# Side-chain replacements in a minibinder against phosphoenolpyruvate--glycerone phosphotransferase

How do you cover a hydrophobic patch that is laced with carboxylates? That is the problem at this site on phosphoenolpyruvate--glycerone phosphotransferase from Fusobacteriaceae. Its mostly helical surface mixes nonpolar side chains, which favor burial, with serines and glutamates, which need water or another polar partner.

Target sequence: MIGLIIVSHNRNLGEEIINLTSEMKSYPFKVVNGSGTSGDYYGTEPNIILEAIKEADEGDGAVILCDLGSAVMNAQMSLEFLEPEQQDKIVIADAPIVEGALVAMSANCPGISIGELVEEIEESRSFSKLE

The starting design is a helical minibinder of 84 residues: MPPSVEAAVDFLRIAIASGDEGRLELARYAFHLIGVMAIRLLRRRGPSEEDKRFIRKLEEAIRRIRRPGVTAEEVEEAIEELES

Structure prediction before any mutation:
């Protein structure tokens, strides 16, 4: 199963995004909170994200969802510490974190490829809350 | 039916059974999001005639479930029609 990693600038926000979206989870897969810092301030840390990747990836890779652009930069930095073979299995999806997580929880299933899962997740970019 | 739509239907049923208005509101939102995504992906991939029939049923289910003030019974009826 492909893993899911939530990377928010607030660890508690990351946990609540997981709690909220897990209602849609249809199969057992790893969902890991890679959010926050080691201190009492907002942000993200590459080492925390790296440990989340190692926990989430059970051999089929993982998808990372970030709340803000600096979280994306730290997630990209964390990938540089992975072996090349594992790097190709880890994808940072370009999607809104809450809607993207809802899609990830619902669409992830046995046999789905990471490319297919990311394609579904990234469709959430064009979903209009006003329509 | 795509796995994501099945998950959204399952969550609608769980939310209805719970009697929790907040969970039903979330499930209705998720069904709308997932349904729109599924339709877009099916259309982009060149839908079969079976897919086109499913798209029409899914579009109708989305319309019914999005309606403000929709009841849990009306939501269940929309799901049953989608699955028929």
């Amino acid at each position: 199963m492909i893993g899911l990693i939530i990377v928010s600038h607030n660890r508690n926000l990351g946990e609540e995004i997981i709690n909220l979206t897990s209602e849609m989870k249809s199969y057992p897969f790893k969902v890991v909170n890679g959010s926050g810092t080691s201190g009492d301030y907002y942000g993200t840390e590459p080492n925390i994200i790296l440990e989340a990747i190692k926990e989430a990836d059970e051999g089929d890779g993982a998808v990372i969802l970030c709340d803000l652009g600096s979280a994306v930069m730290n997630a990209q930095m964390s990938l540089e510490f992975l072996e090349p073979e594992q790097q190709d299995k880890i994808v940072i999806a370009d999607a809104p974190i809450v809607e993207g997580a809802l899609v990830a929880m619902s669409a992830n299933c046995p046999g789905i490829s990471i490319g297919e899962l990311v394609e579904e997740i990234e469709e959430s970019r064009s979903f209009s809350k006003l329509e | 039916m795509p796995p994501s739509v099945e998950a959204a239907v399952d969550f609608l049923r769980i939310a209805i059974a719970s009697g929790d208005e907040g969970r039903l509101e979330l499930a209705r939102y998720a069904f709308h999001l997932i349904g729109v995504m599924a339709i877009r992906l099916l259309r982009r991939r060149g839908p079969s005639e079976e897919d086109k029939r499913f798209i029409r049923k899914l579009e109708e289910a989305i319309r019914r479930i999005r309606r403000p003030g929709v009841t849990a019974e009306e939501v269940e009826e929309a799901i049953e029609e989608l699955e028929s």

All structures here, and every reported rise, fall or tie, are computed estimates rather than measurements. Each round is compared with the parent, meaning the best design up to that point. Target residues are always identified as such, and all others belong to the binder.

## Round 1: S4E

S4E ranks worse, so the starting design remains the parent. S4, in helix 1, rests against target S106 and A107. Glutamate keeps those contacts but brings a negative charge close to target E120, and repulsion between the carboxylates is a likely part of the cost.

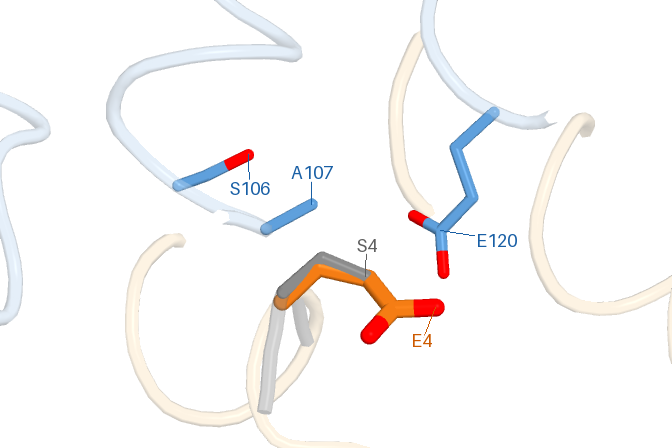
S4E, with the old side chain in gray, the new one in orange, and target S106, A107 and E120 in blue. Here and below, any dashes link polar atoms that lie close in one sampled model; a bond that most other predictions lack is treated as absent in the text.

## Round 2: S4H

With S4H, computed binding goes down. Histidine still lies against target S106 and A107, but neighboring P3 loses its contact with target C109. A ring may need more room than this spot offers, shifting the start of helix 1. Serine stays.

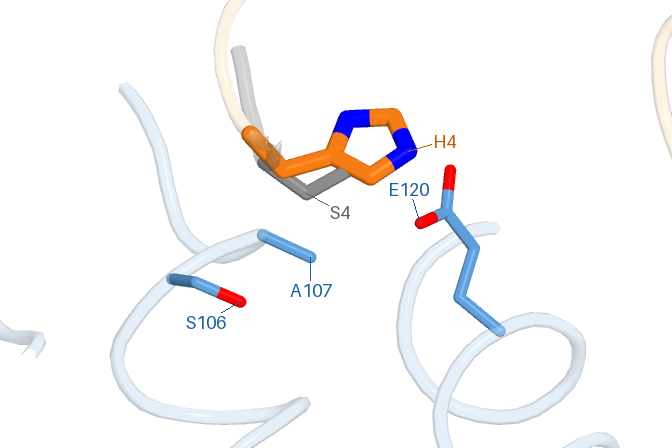
S4H beside target S106, A107 and E120.

## Round 3: R44Y

R44Y ranks worse than the parent and is dropped. From helix 2, arginine forms salt bridges with target E119 and E123, whereas tyrosine finds no lasting partner. A neutral, rigid ring seems a poor substitute for a flexible cation facing this acidic stretch.

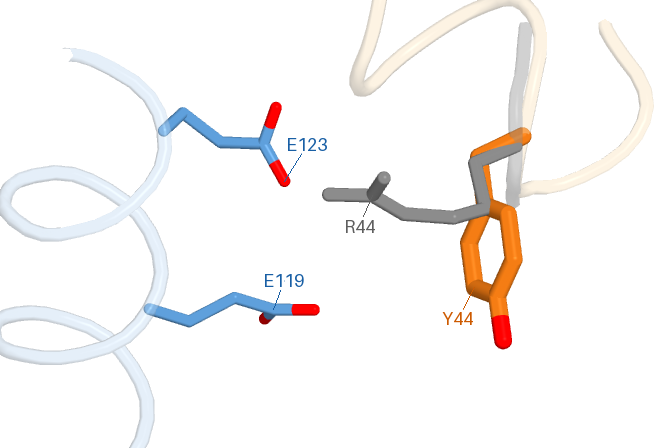
R44Y with target E119 and E123.

## Round 4: R23Y

R23Y leaves the ranking about where it was, and the parent keeps arginine. This helix 2 position gives up a salt bridge to target E23 and gains no stable contact in exchange. That bridge apparently contributes little, perhaps because pairing the charges barely repays the cost of displacing their water.

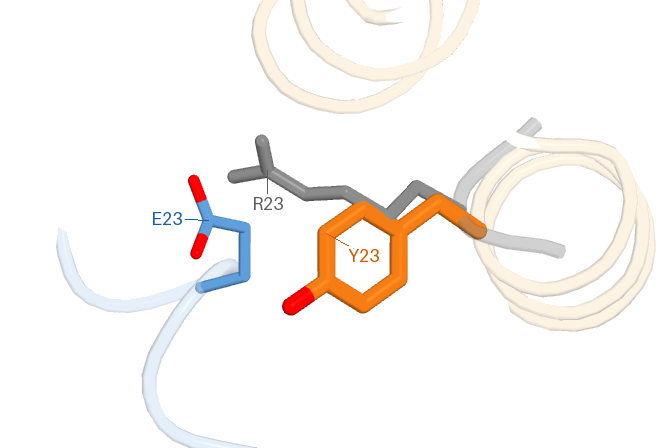
R23Y near target E23.

## Round 5: S4L

Computed binding goes down sharply with S4L, which is discarded. Serine fits against target S106 and A107, but the leucine variant cannot be placed reliably on the target, so there are no new contacts to inspect. Taken with glutamate and histidine, it suggests that position 4 suits a small side chain.

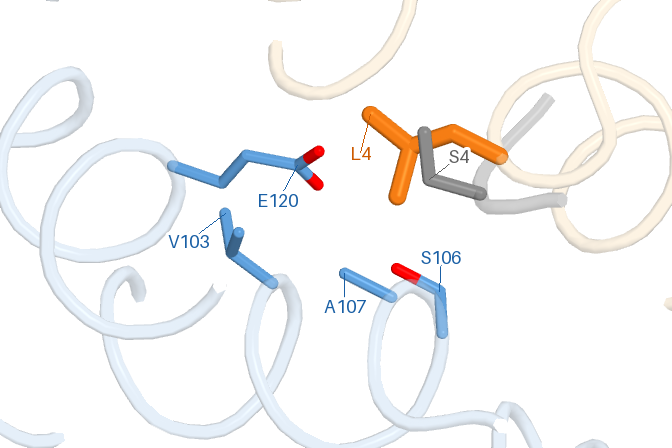
S4L with target V103, S106, A107 and E120.

## Round 6: R40Y

The R40Y variant ranks far worse, and arginine is retained. R40, in helix 2, lies against target S126 and hydrogen-bonds to it. With tyrosine, the arrangement of the complex becomes uncertain. The stiff ring may be unable to reproduce arginine's reach and bonding geometry, although no contacts are available to confirm that.

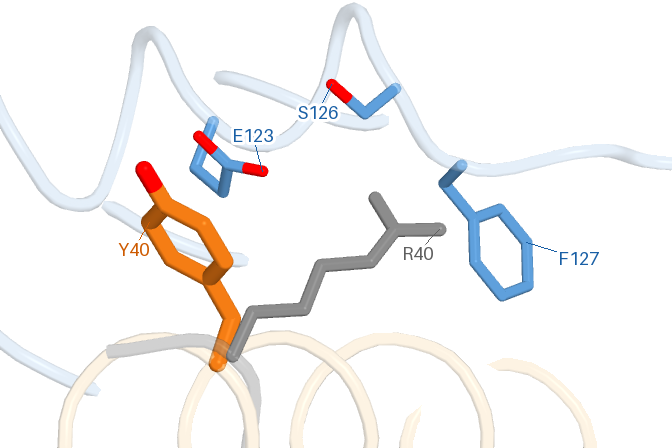
R40Y alongside target E123, S126 and F127.

## Round 7: P3V

P3V ranks better and becomes the parent. Proline and valine both touch target C109 from the start of helix 1, so the contacts alone do not explain the gain. Valine remains compact and nonpolar while releasing the backbone from proline's ring, which might let this end settle more comfortably.

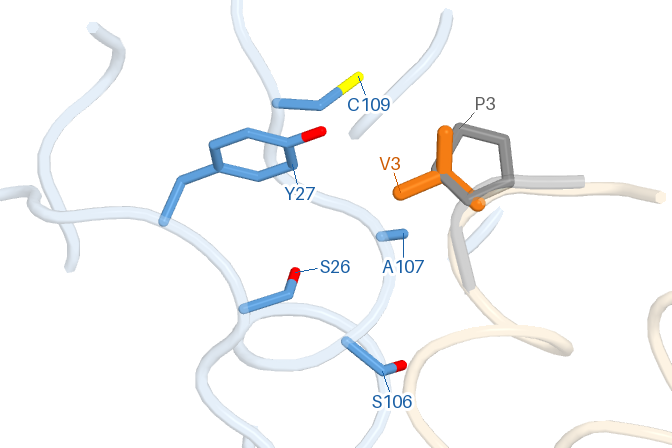
P3V with target S26, Y27, S106, A107 and C109.

## Round 8: L33I/L41N

Together, L33I/L41N send computed binding far down, and neither is kept. In the parent's helix 2, L33 nestles among target E99, L102, V103 and F127, while L41 lies along target E119, E120 and E123. The variant has no trustworthy bound arrangement. Isoleucine moves a branch next to the backbone, and asparagine sacrifices nonpolar surface and helix propensity, so either or both could be responsible.

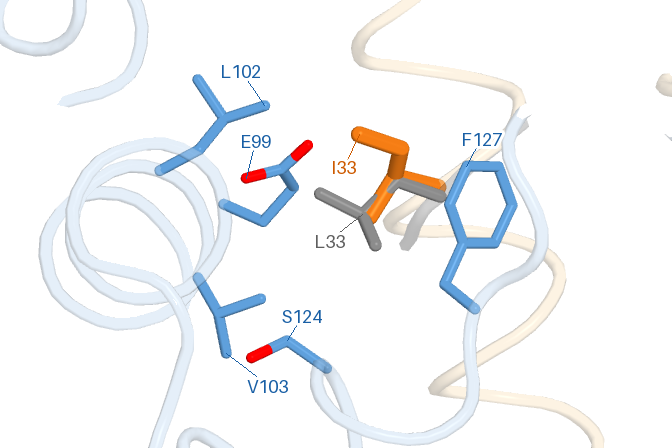
L33I among target E99, L102, V103, S124 and F127.

## Round 9: H32K

H32K ranks about level with the parent and is not adopted in this round. Lysine preserves this helix 2 position's contact with target F127 and adds a hydrogen bond to the backbone of target E131. The cost of immobilizing a flexible, well-hydrated side chain may offset the added bond.

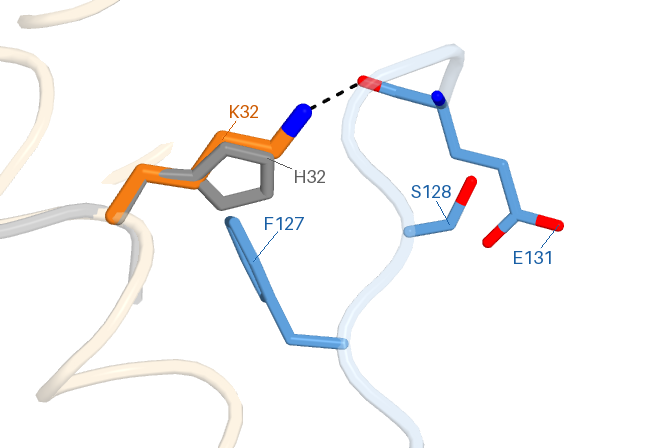
H32K next to target F127, S128 and E131.

## Round 10: V3M/F11L

V3M/F11L ranks far worse, leaving the parent unchanged. Before these helix 1 replacements, V3 touches target C109 and F11 covers target E23 and M24. Afterward, the binder's placement is too uncertain to interpret. Losing the broad aromatic face could matter, as could lengthening position 3, but this pair does not separate the effects.

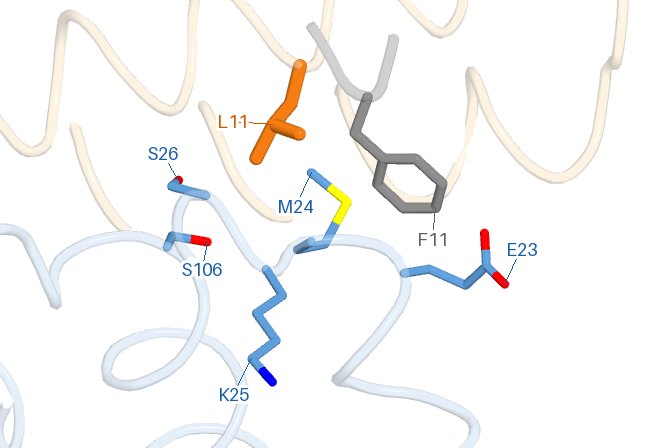
F11L with target E23, M24, K25, S26 and S106.

## Round 11: R44K

Computed binding holds roughly steady with R44K, so arginine stays. Lysine maintains the salt bridge to target E123 but loses the one to target E119. Since tyrosine ranks worse here, the simplest reading is that positive charge matters more than the exact pattern of bridges.

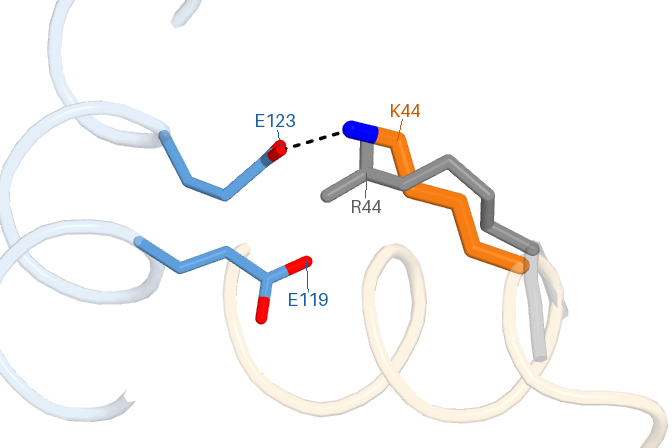
R44K facing target E119 and E123.

## Round 12: H32K/I34V

With H32K/I34V, computed binding goes up, and both replacements join V3 in the parent. K32 again touches target F127 and hydrogen-bonds to the backbone of target E131. Nearby in helix 2, I34 leans on target V103, whereas the shorter valine only grazes target M24 and S106.

H32K alone is neutral on the same parent, which points to I34V, either by itself or in cooperation with lysine. Trimming the side chain may help the helix seat, though valine's light contacts do not establish that.

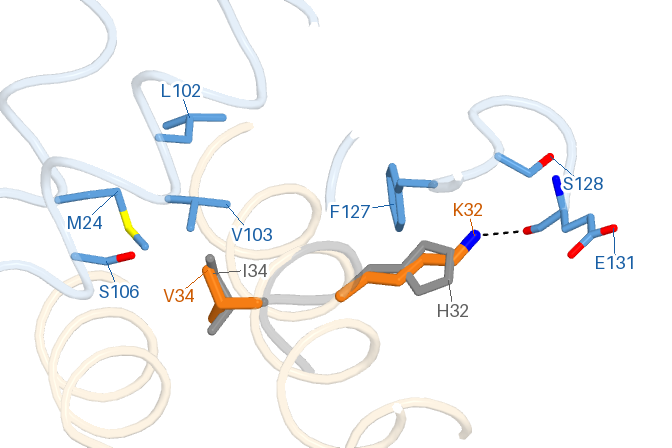
H32K/I34V with target M24, L102, V103, S106, F127, S128 and E131.

## Round 13: S4H/R23N

S4H/R23N ranks far worse and is set aside. H4 stays against target S106 and A107 and even gains a hydrogen bond to target E120. However, N23 loses the salt bridge to target E23, and L41 slips away from target E119.

Histidine is the likelier culprit, given its earlier penalty and the tolerance of R23Y. Still, R23N is not tested alone and may add to the loss.

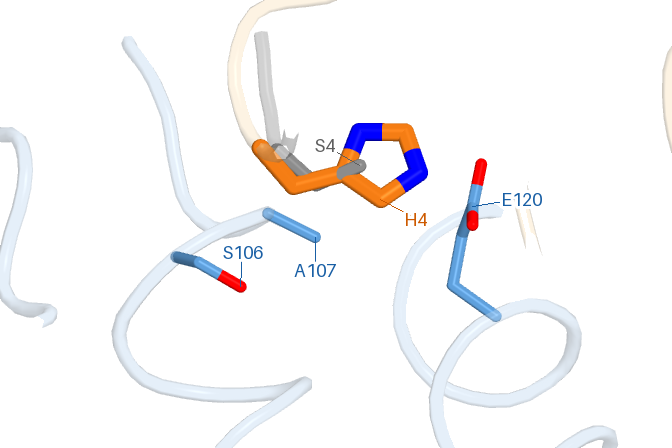
S4H shown with target S106, A107 and E120.

## Round 14: K32M/V36I

Computed binding goes down for K32M/V36I, so K32 and V36 remain in helix 2. Methionine cannot donate lysine's hydrogen bond to the backbone of target E131, and it only brushes target F127. Position 36 meets that same ring as either valine or isoleucine. The visible losses are at position 32, but the extra bulk at 36 may also count.

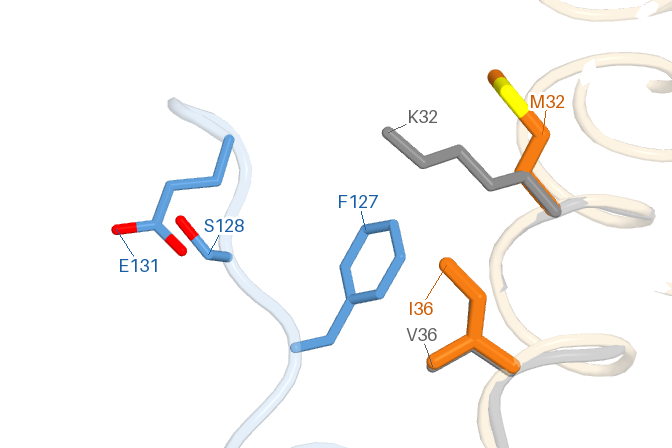
K32M/V36I near target F127, S128 and E131.

## Round 15: L33H

L33H ranks far worse than the parent and is rejected. Histidine still reaches target E99 and F127 but lets go of target L102 and V103. Y29 also loses its hydrogen bond to target E99 and its packing against target E99 and L102, although A30 picks up a contact with the latter. A flat, polar ring probably fits this largely nonpolar pocket badly enough to disturb its neighbors.

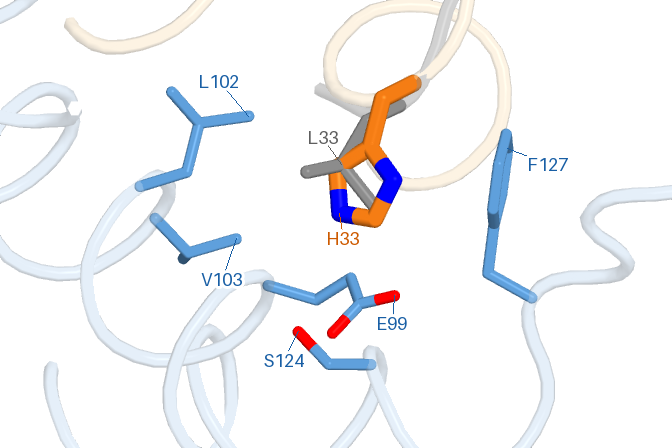
L33H among target E99, L102, V103, S124 and F127.

## Round 16: M37Y

M37Y brings a large drop in computed binding, and methionine is kept. From helix 2, M37 contacts target E123, S124 and F127. Tyrosine retains all of these, reaches target V103 and hydrogen-bonds to the backbone of target S124, so the contacts do not account for the drop. One possibility is that a rigid ring strains a space that flexible methionine fills easily.

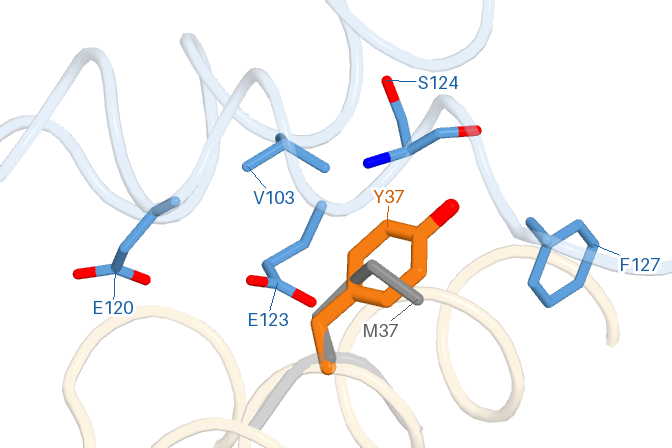
M37Y with target V103, E120, E123, S124 and F127.

## Round 17: A7L

A7L ranks far worse and is not carried forward. Alanine's methyl group in helix 1 sits against target S106, while the leucine variant yields no dependable model of the complex. The chains probably approach too closely here to admit a larger side chain.

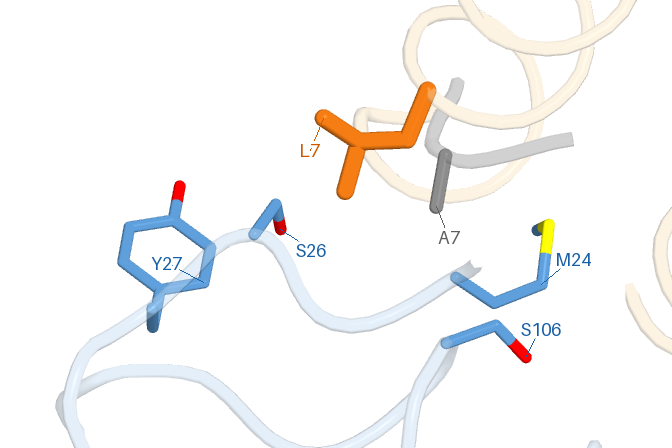
A7L beside target M24, S26, Y27 and S106.

## Round 18: I14R

Computed binding goes up with I14R, which enters the parent. Isoleucine at this helix 1 position has no persistent contact with the target. Arginine reaches target E23, forming a salt bridge with its carboxylate and a hydrogen bond to its backbone. Its length and charge plausibly extend the interface to a previously idle position.

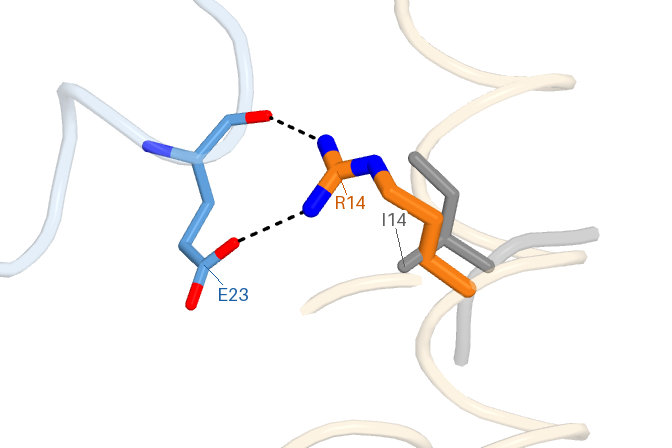
I14R with target E23.

## Round 19: F11H

F11H ranks far worse, so phenylalanine stays. Histidine still lies over target E23 and M24, but A8 and V34 both lose contact with target M24, and R14 loses its salt bridge to target E23. This suggests that the larger, nonpolar ring helps organize the surrounding interface.

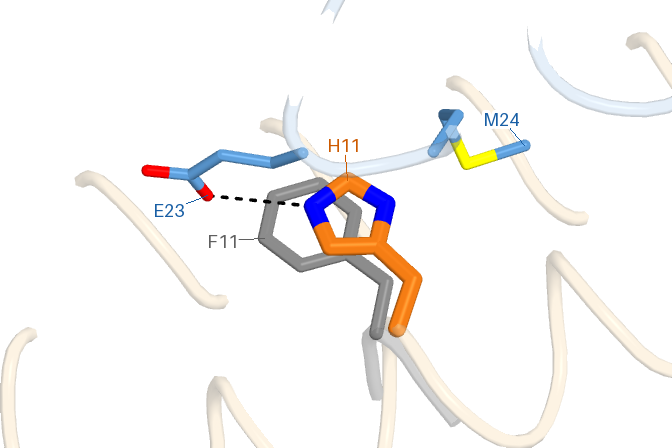
F11H against target E23 and M24.

## The final design: P3V/I14R/H32K/I34V

The best design overall is the parent from round 18. It ranks far better than the starting design, and its interface is predicted with confidence.

Final sequence: MPVSVEAAVDFLRRAIASGDEGRLELARYAFKLVGVMAIRLLRRRGPSEEDKRFIRKLEEAIRRIRRPGVTAEEVEEAIEELES

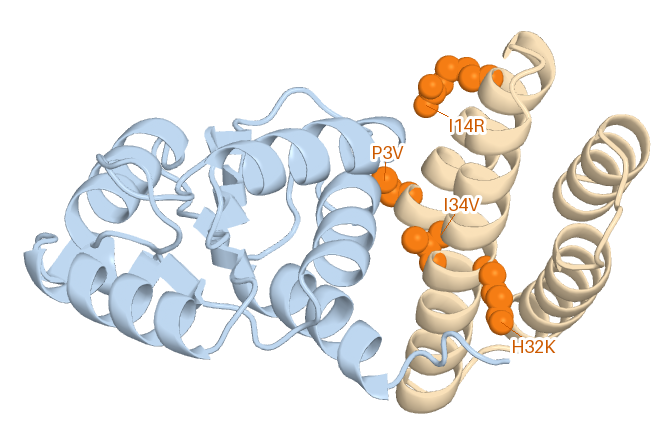
The whole final complex, with the target in pale blue, the binder in pale orange and the side chains that differ from the start as orange spheres.

## What this target wants from a binder

The predictions favor a closely fitted nonpolar center. That means phenylalanine at 11 over target M24, leucine at 33 against target L102, V103 and F127, and flexible methionine at 37. Y29 adjoins this center and hydrogen-bonds to target E99, though it is never varied. Histidine at 11 or 33 and tyrosine at 37 are best avoided, as each sharply lowers computed binding.

Near target S106, A107 and C109, the models prefer compact residues: valine at 3, serine at 4 and alanine at 7. Every larger side chain tried at 4 or 7 ranks worse. Valine is also favored over isoleucine at 34, at least alongside K32.

Around the center, the predictions favor long cationic side chains: arginine at 14 for target E23, arginine at 40 for target S126, and arginine or lysine at 44 for target E123. Tyrosine is disfavored at 40 and 44, yet tolerated at 23. Extra polar contacts do not guarantee a better rank, and they appear most useful when the central packing is left undisturbed.